The target is a DUF6922 domain-containing protein from the Patescibacteria group.

Target sequence: MLPASLRPLFWSYEFEKLNLEKDGPLIIRQVINYGRWEDWKWLLKNYGRGKVKKTIQATPASGFRPQALKLITLLLGAAEPKYASRSTR

Starting minibinder: SPPSEEEEEELEMTMAAYRRMKKIYERARRQRGSKKKILSEDEEEAAARMLEKMKEFIKRMKRKMAQ

The predicted pose of the binder on its target:
């Protein structure tokens, strides 16, 4: 199910038992933290920007390496529209 | 040999990510030594490494598409 190239990112887990849907938050976290650009491309293609963003928001920031979190957040977009679009209704 | 639809999509995604990350990186470099910097030193270095990998992928894919 998961591409074999991702195996090194899951060194402390049973890679063959990882499920793309059930283990989505774990997979997203590990790929963001330790993946290369090739792995990030797969992540965004497989889950989509929306699900990746929602998972990041639902994960404590301490679950990410600071540099990785910063970069993935920047690649996904500046941030969700919020106070900058507050007058849009 | 022409690229697959998946390869074209990956190229397009990487080019968009490259342009976005490069813009942010160049902005951060202009703020070096400023209290208003948008990236830490470690984050700038990580961005530079990522930009190099994106650039390598783009060059490789464009070379493949030219064949």
């Amino acid at each position: 199910m998961l591409p074999a190239s991702l195996r090194p990112l899951f060194w402390s887990y049973e890679f063959e038992k990882l499920n793309l849907e059930k283990d989505g938050p774990l997979i997203i976290r590990q790929v963001i933290n330790y993946g290369r650009w090739e792995d990030w491309k797969w992540l965004l293609k497989n889950y989509g920007r929306g699900k990746v963003k929602k998972t990041i928001q639902a994960t404590p920031a301490s679950g990410f390496r600071p540099q990785a979190l910063k970069l993935i957040t920047l690649l996904l977009g500046a941030a969700e529209p919020k106070y900058a679009s507050r007058s849009t209704r | 040999s022409p690229p697959s639809e998946e390869e074209e999509e990956e190229l397009e995604m990487t080019m968009a990510a490259y342009r976005r990350m490069k813009k942010i990186y160049e902005r951060a470099r202009r703020q070096r030594g400023s209290k208003k910097k948008i990236l830490s030193e470690d984050e700038e270095e990580a961005a530079a490494r990522m930009l190099e990998k994106m650039k390598e992928f783009i060059k490789r894919m464009k070379r493949k598409m030219a064949q």

All structures and outcomes here are computed predictions, and none has been checked by experiment.

Q: Binder R20, in helix 1, hydrogen-bonds to the backbone of target L74 and rests against L75. Binder M50, in helix 2, lies against target W37 and W40. How does R20L/M50L fare?

A: It is expected to reduce affinity, and the variant cannot be placed reliably on the target. Leucine's side chain cannot form the hydrogen bond, though either swap could be responsible.

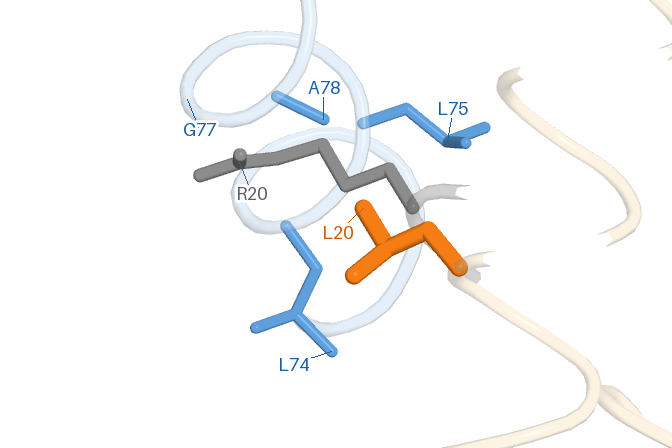
R20L near target L74, L75, G77 and A78, with the old side chain gray, the new one orange and target residues blue. Dashes in these pictures mark polar contacts in a single prediction; the text counts only contacts that most of the models share.

Q: Binder M13, in helix 1, contacts target K41 and L44. What does M13L do?

A: Predicted affinity decreases, and the binding geometry is uncertain. Both residues are hydrophobic, so methionine's reach and flexibility probably matter here.

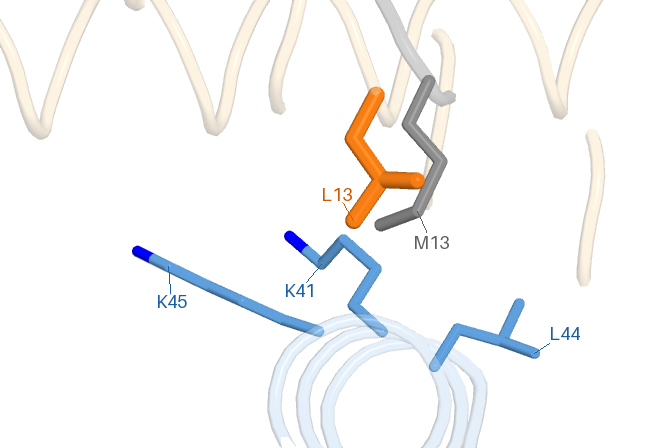
M13L beside target K41, L44 and K45.

Q: Binder E6, in helix 1, forms a salt bridge with target K45, while binder F57, in helix 2, leans on target K41. What about E6K/F57W?

A: The variant ranks worse, with no dependable model of the complex. Repulsion from target K45 or tryptophan's bulk could be the cause.

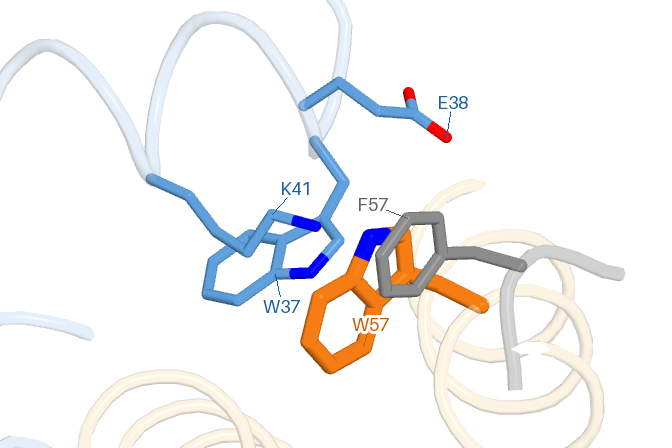
F57W with target W37, E38 and K41.

Q: R20G/M50I replaces the binder's arginine beside target L74 and L75 and its methionine against target W37 and W40. What follows?

A: A weaker binder is expected, and its contacts are unresolved. Glycine removes the side chain and may loosen the helix, while branched isoleucine may fit the tryptophans poorly.

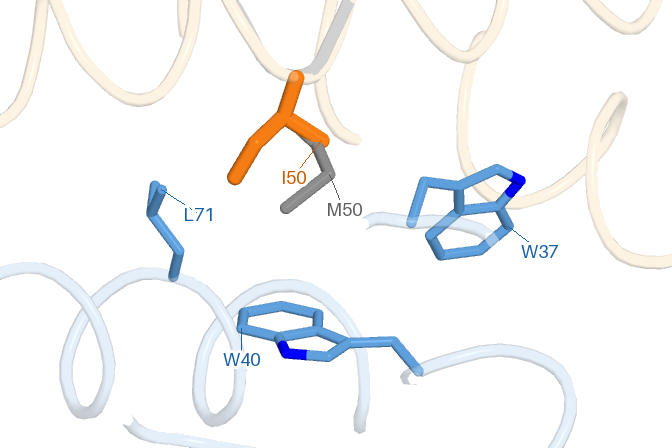
M50I overlaid on the earlier design's pose, with target W37, W40 and L71.

Q: In helix 1, binder M13 touches target K41 and L44, and binder A17 sits against target W37. How does M13W/A17I compare?

A: It is computed to be unfavorable. No clear binding mode emerges, but two larger side chains could crowd a closely fitting surface.

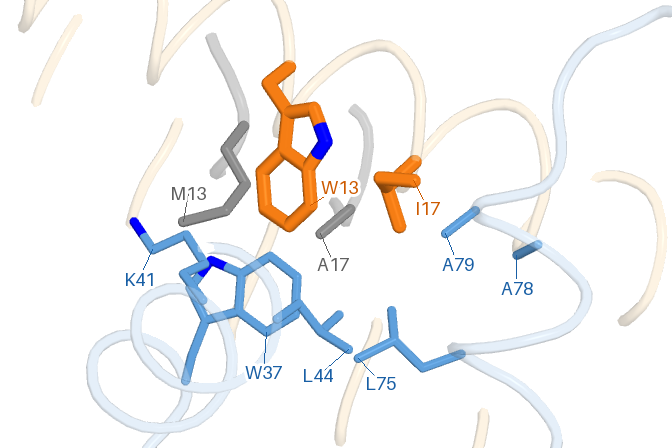
M13W/A17I among target W37, K41, L44, L75, A78 and A79.

Q: Binder E6 lies against target K45 and pairs with its charge. What is the effect of E6I?

A: Predicted affinity is about the same, so the starting design is retained. I6 only grazes target K45, suggesting that this salt bridge contributes little.

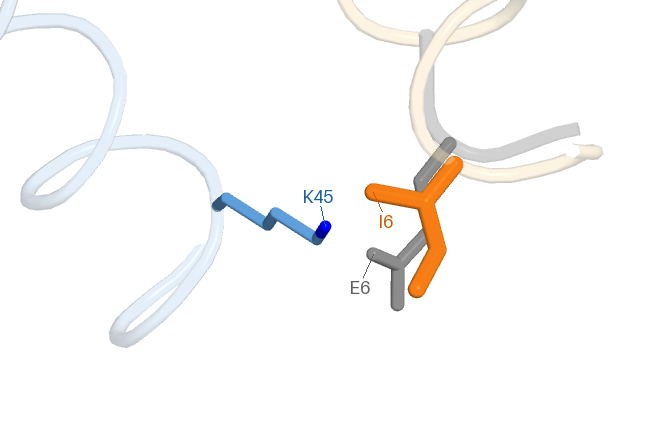
E6I next to target K45.

Q: In helix 2, binder D42 contacts target Q67, and binder A46 brushes target Q67 and L71. What happens with D42F/A46S?

A: The pair is expected to reduce affinity. One swap trades a charge for a ring and the other adds polarity near a leucine, but without a reliable complex the cause stays open.

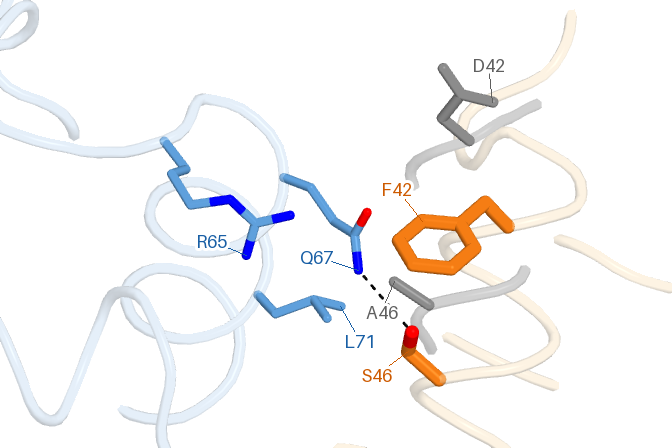
D42F/A46S with target R65, Q67 and L71.

Q: Also in helix 2, binder E43 rests against target Q67 and K70, and binder A47 lightly contacts target L71. How does E43K/A47R rank?

A: It ranks far worse, and its placement is uncertain. Added positive charge near target K70 may be repulsive, and arginine may be too large and polar beside target L71.

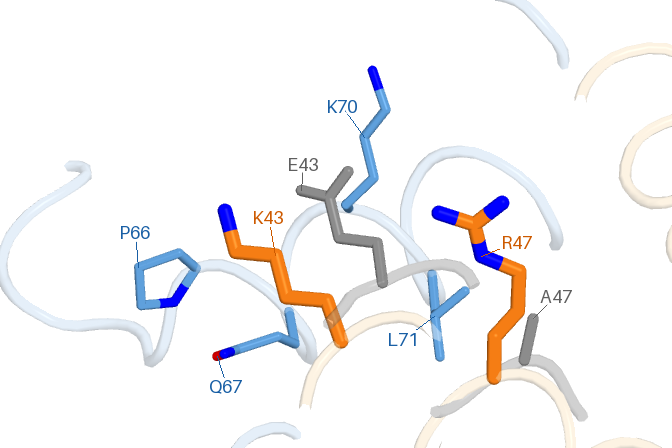
E43K/A47R superimposed on the earlier design's pose, with target P66, Q67, K70 and L71.

Q: Binder R20 touches target L75 and donates a hydrogen bond to the backbone of target L74. What does R20K do?

A: Predicted affinity increases greatly, making this the best design so far. K20 hydrogen-bonds to the backbone of target L75 instead. Lysine keeps a side-chain donor, which leucine and glycine lack, and its shorter reach may suit this spot better than arginine's.

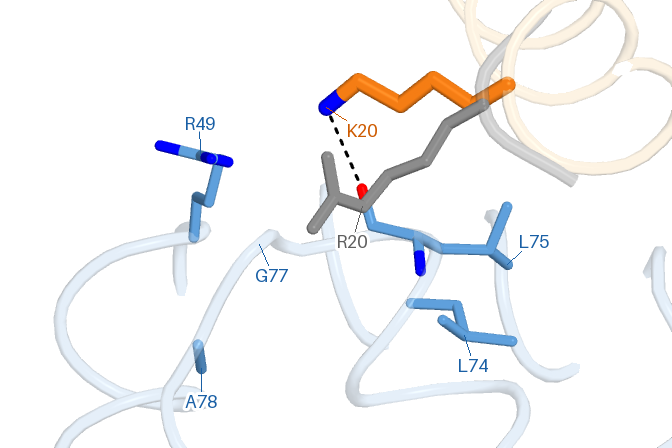
R20K near target R49, L74, L75, G77 and A78.

Q: With R20K carried forward, binder E10 in helix 1 forms salt bridges with target K41 and K45, and binder M50 meets target W37 and W40. What comes of E10D/M50R?

A: The variant is expected to be a much weaker binder, with no settled orientation. Aspartate may be too short to bridge both lysines, and arginine may bury a charge in a hydrophobic patch.

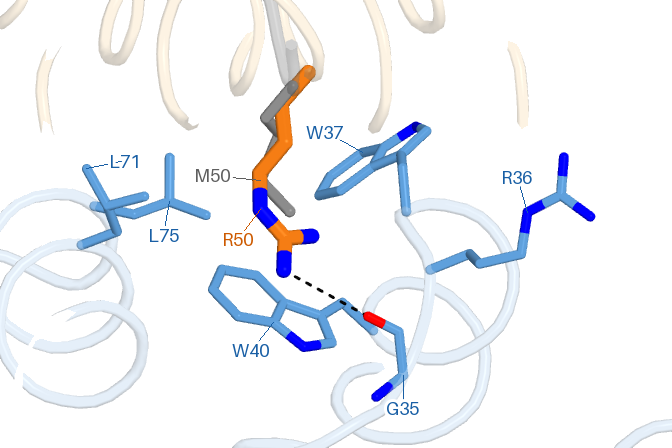
M50R among target G35, R36, W37, W40, L71 and L75.

Q: In the best design so far, binder M13 contacts target W37 and K41. How does M13L fare in this setting?

A: It is computed to be strongly unfavorable, again without trustworthy contacts. Losing in both backgrounds supports a preference for methionine's unbranched chain.

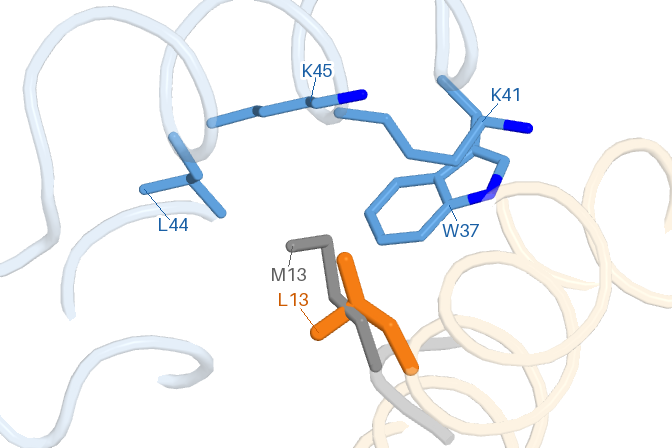
M13L with target W37, K41, L44 and K45.

Q: Binder K35 lies in the loop between the helices and has no consistent partner on the target. What about K35Y?

A: Predicted affinity decreases sharply, and the complex is poorly defined. The contacts do not explain this result.

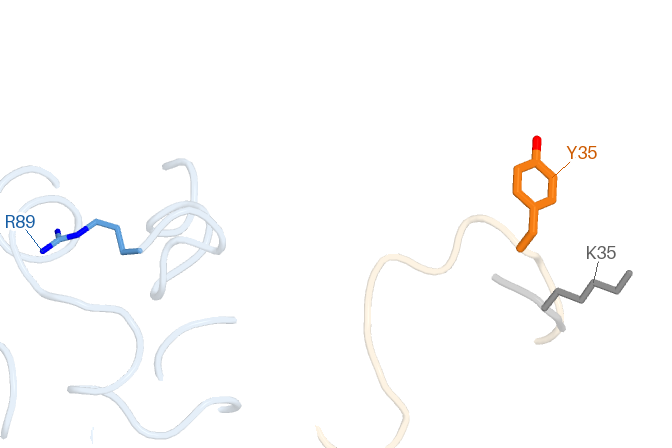
K35Y and target R89.

Q: Binder A17 sits against target W37, and L39 in the binder's loop leans on target K70. What does A17M/L39A do?

A: It ranks far worse and cannot be positioned with confidence. Crowding at position 17 would fit the earlier variant containing A17I, but losing the loop contact could matter as much.

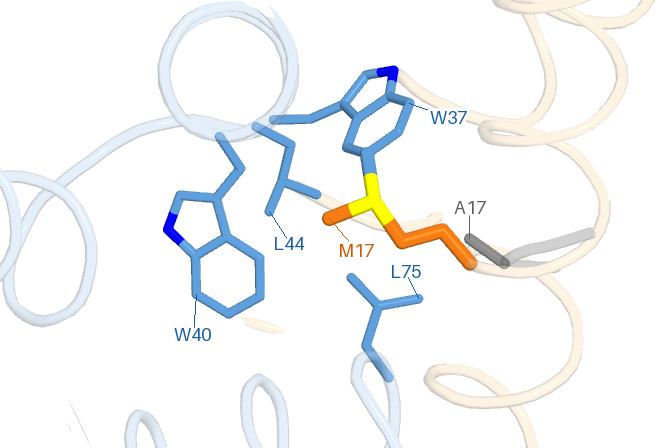
A17M beside target W37, W40, L44 and L75.

Q: Binder M21, in helix 1, nestles against target L71 and L75. How does M21F compare?

A: The swap is expected to reduce affinity greatly. Its contacts are uncertain, but a rigid ring may not fit where methionine can bend.

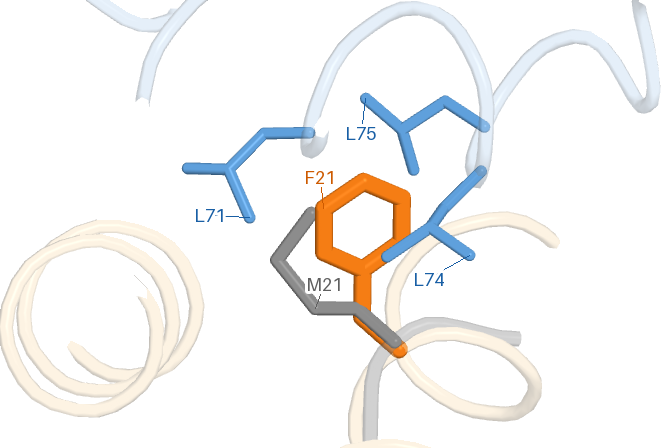
M21F overlaid on the earlier design's pose, with target L71, L74 and L75.

Q: And what of M21N, at that same contact with target L71 and L75?

A: A much weaker binder is expected here too, with no clear docking arrangement. Short, polar asparagine probably matches the leucines poorly, so the site seems to need both hydrophobicity and a suitable shape.

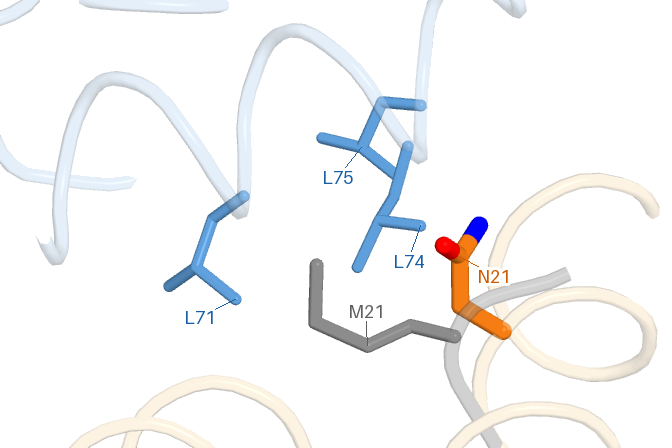
M21N superimposed on the earlier design's pose, beside target L71, L74 and L75.

Q: In helix 2, binder K53 grazes target W37, and binder F57 now just brushes target E38 and K41. What happens with K53Q/F57S?

A: The pair is expected to enhance affinity greatly and joins R20K in the best design so far. Q53 rests against target R36 and hydrogen-bonds to the backbone of target W37, while S57 hydrogen-bonds to target E38. Elsewhere, binder E10 gains packing against target K41, and binder A46 takes over from D42 against target Q67. Replacing glancing contacts with hydrogen bonds probably helps, though neither swap can be credited alone.

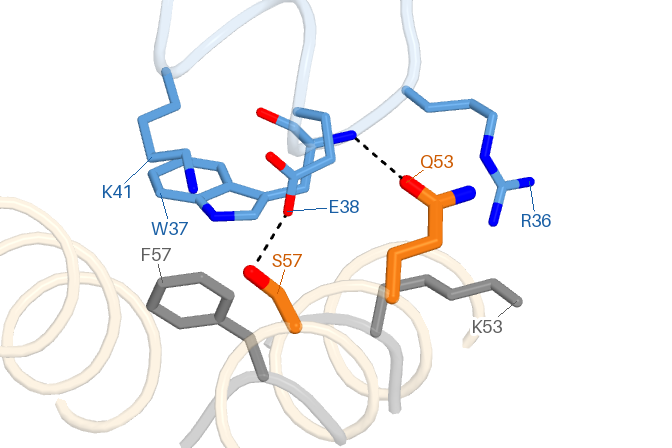
K53Q/F57S with target R36, W37, E38 and K41.

Q: I38, in the binder's loop, makes only faint contact with target K70. What does I38P do?

A: Predicted affinity is essentially unchanged, and the swap is not kept. P38 still only skims target K70, which may be why proline is tolerated. Binder K20 no longer sits close to the like-charged target R49, with no evident net benefit.

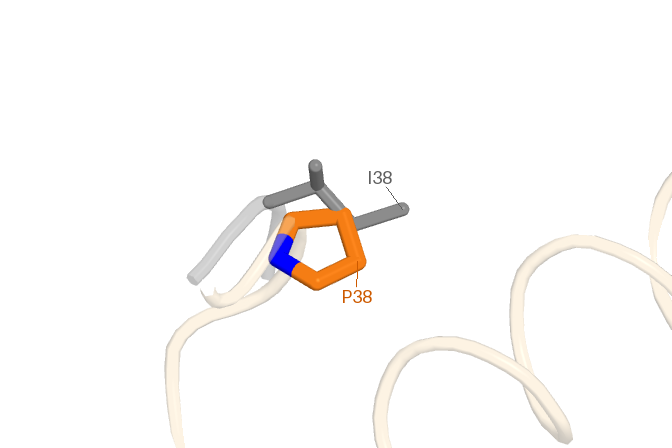
I38P, with no target residue near enough to draw.

The best design overall carries R20K/K53Q/F57S. It ranks far better than the starting design, and its interface is predicted with confidence.

Final sequence: SPPSEEEEEELEMTMAAYRKMKKIYERARRQRGSKKKILSEDEEEAAARMLEQMKESIKRMKRKMAQ

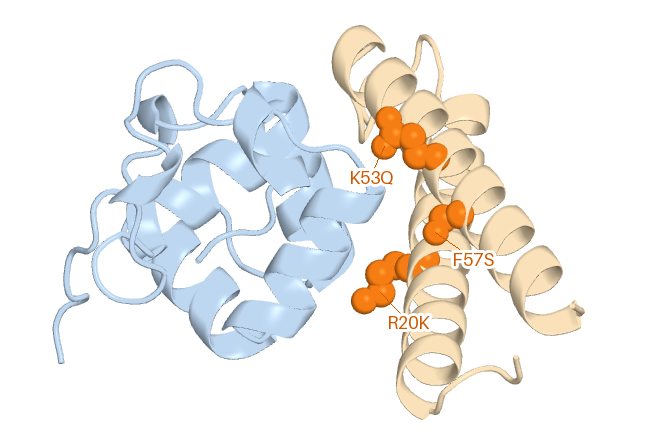
The final complex, with the target pale blue, the binder pale orange and the side chains that differ from the start as orange spheres.

The predictions favor a closely fitted hydrophobic center over target W37, W40, L44, L71, L74 and L75. The binder supplies flexible methionines at 13, 21, 50 and 54, small alanines at 17 and 47, and I24. Single swaps support methionine at 13 and 21, whereas the evidence at 17, 47 and 50 comes only from paired swaps, and 24 and 54 are untested.

Around that center, the predictions favor hydrogen-bonding side chains: binder K20 to the backbone of target L75, T14 and Q53 to target W37, and S57 to target E38. Binder E10 complements the charges of target K41 and K45, and binder R60 pairs with target E38, while the salt bridge from binder E6 appears dispensable. Binder L39, E43 and A46 cover the patch formed by target Q67 and K70.

The predictions argue against leucine at binder position 13, phenylalanine or asparagine at 21 and, for unclear reasons, tyrosine at 35. More tentatively, they disfavor extra bulk at 17, loss of the donor at 20, replacement of M50, and positive charge at 43 or 47.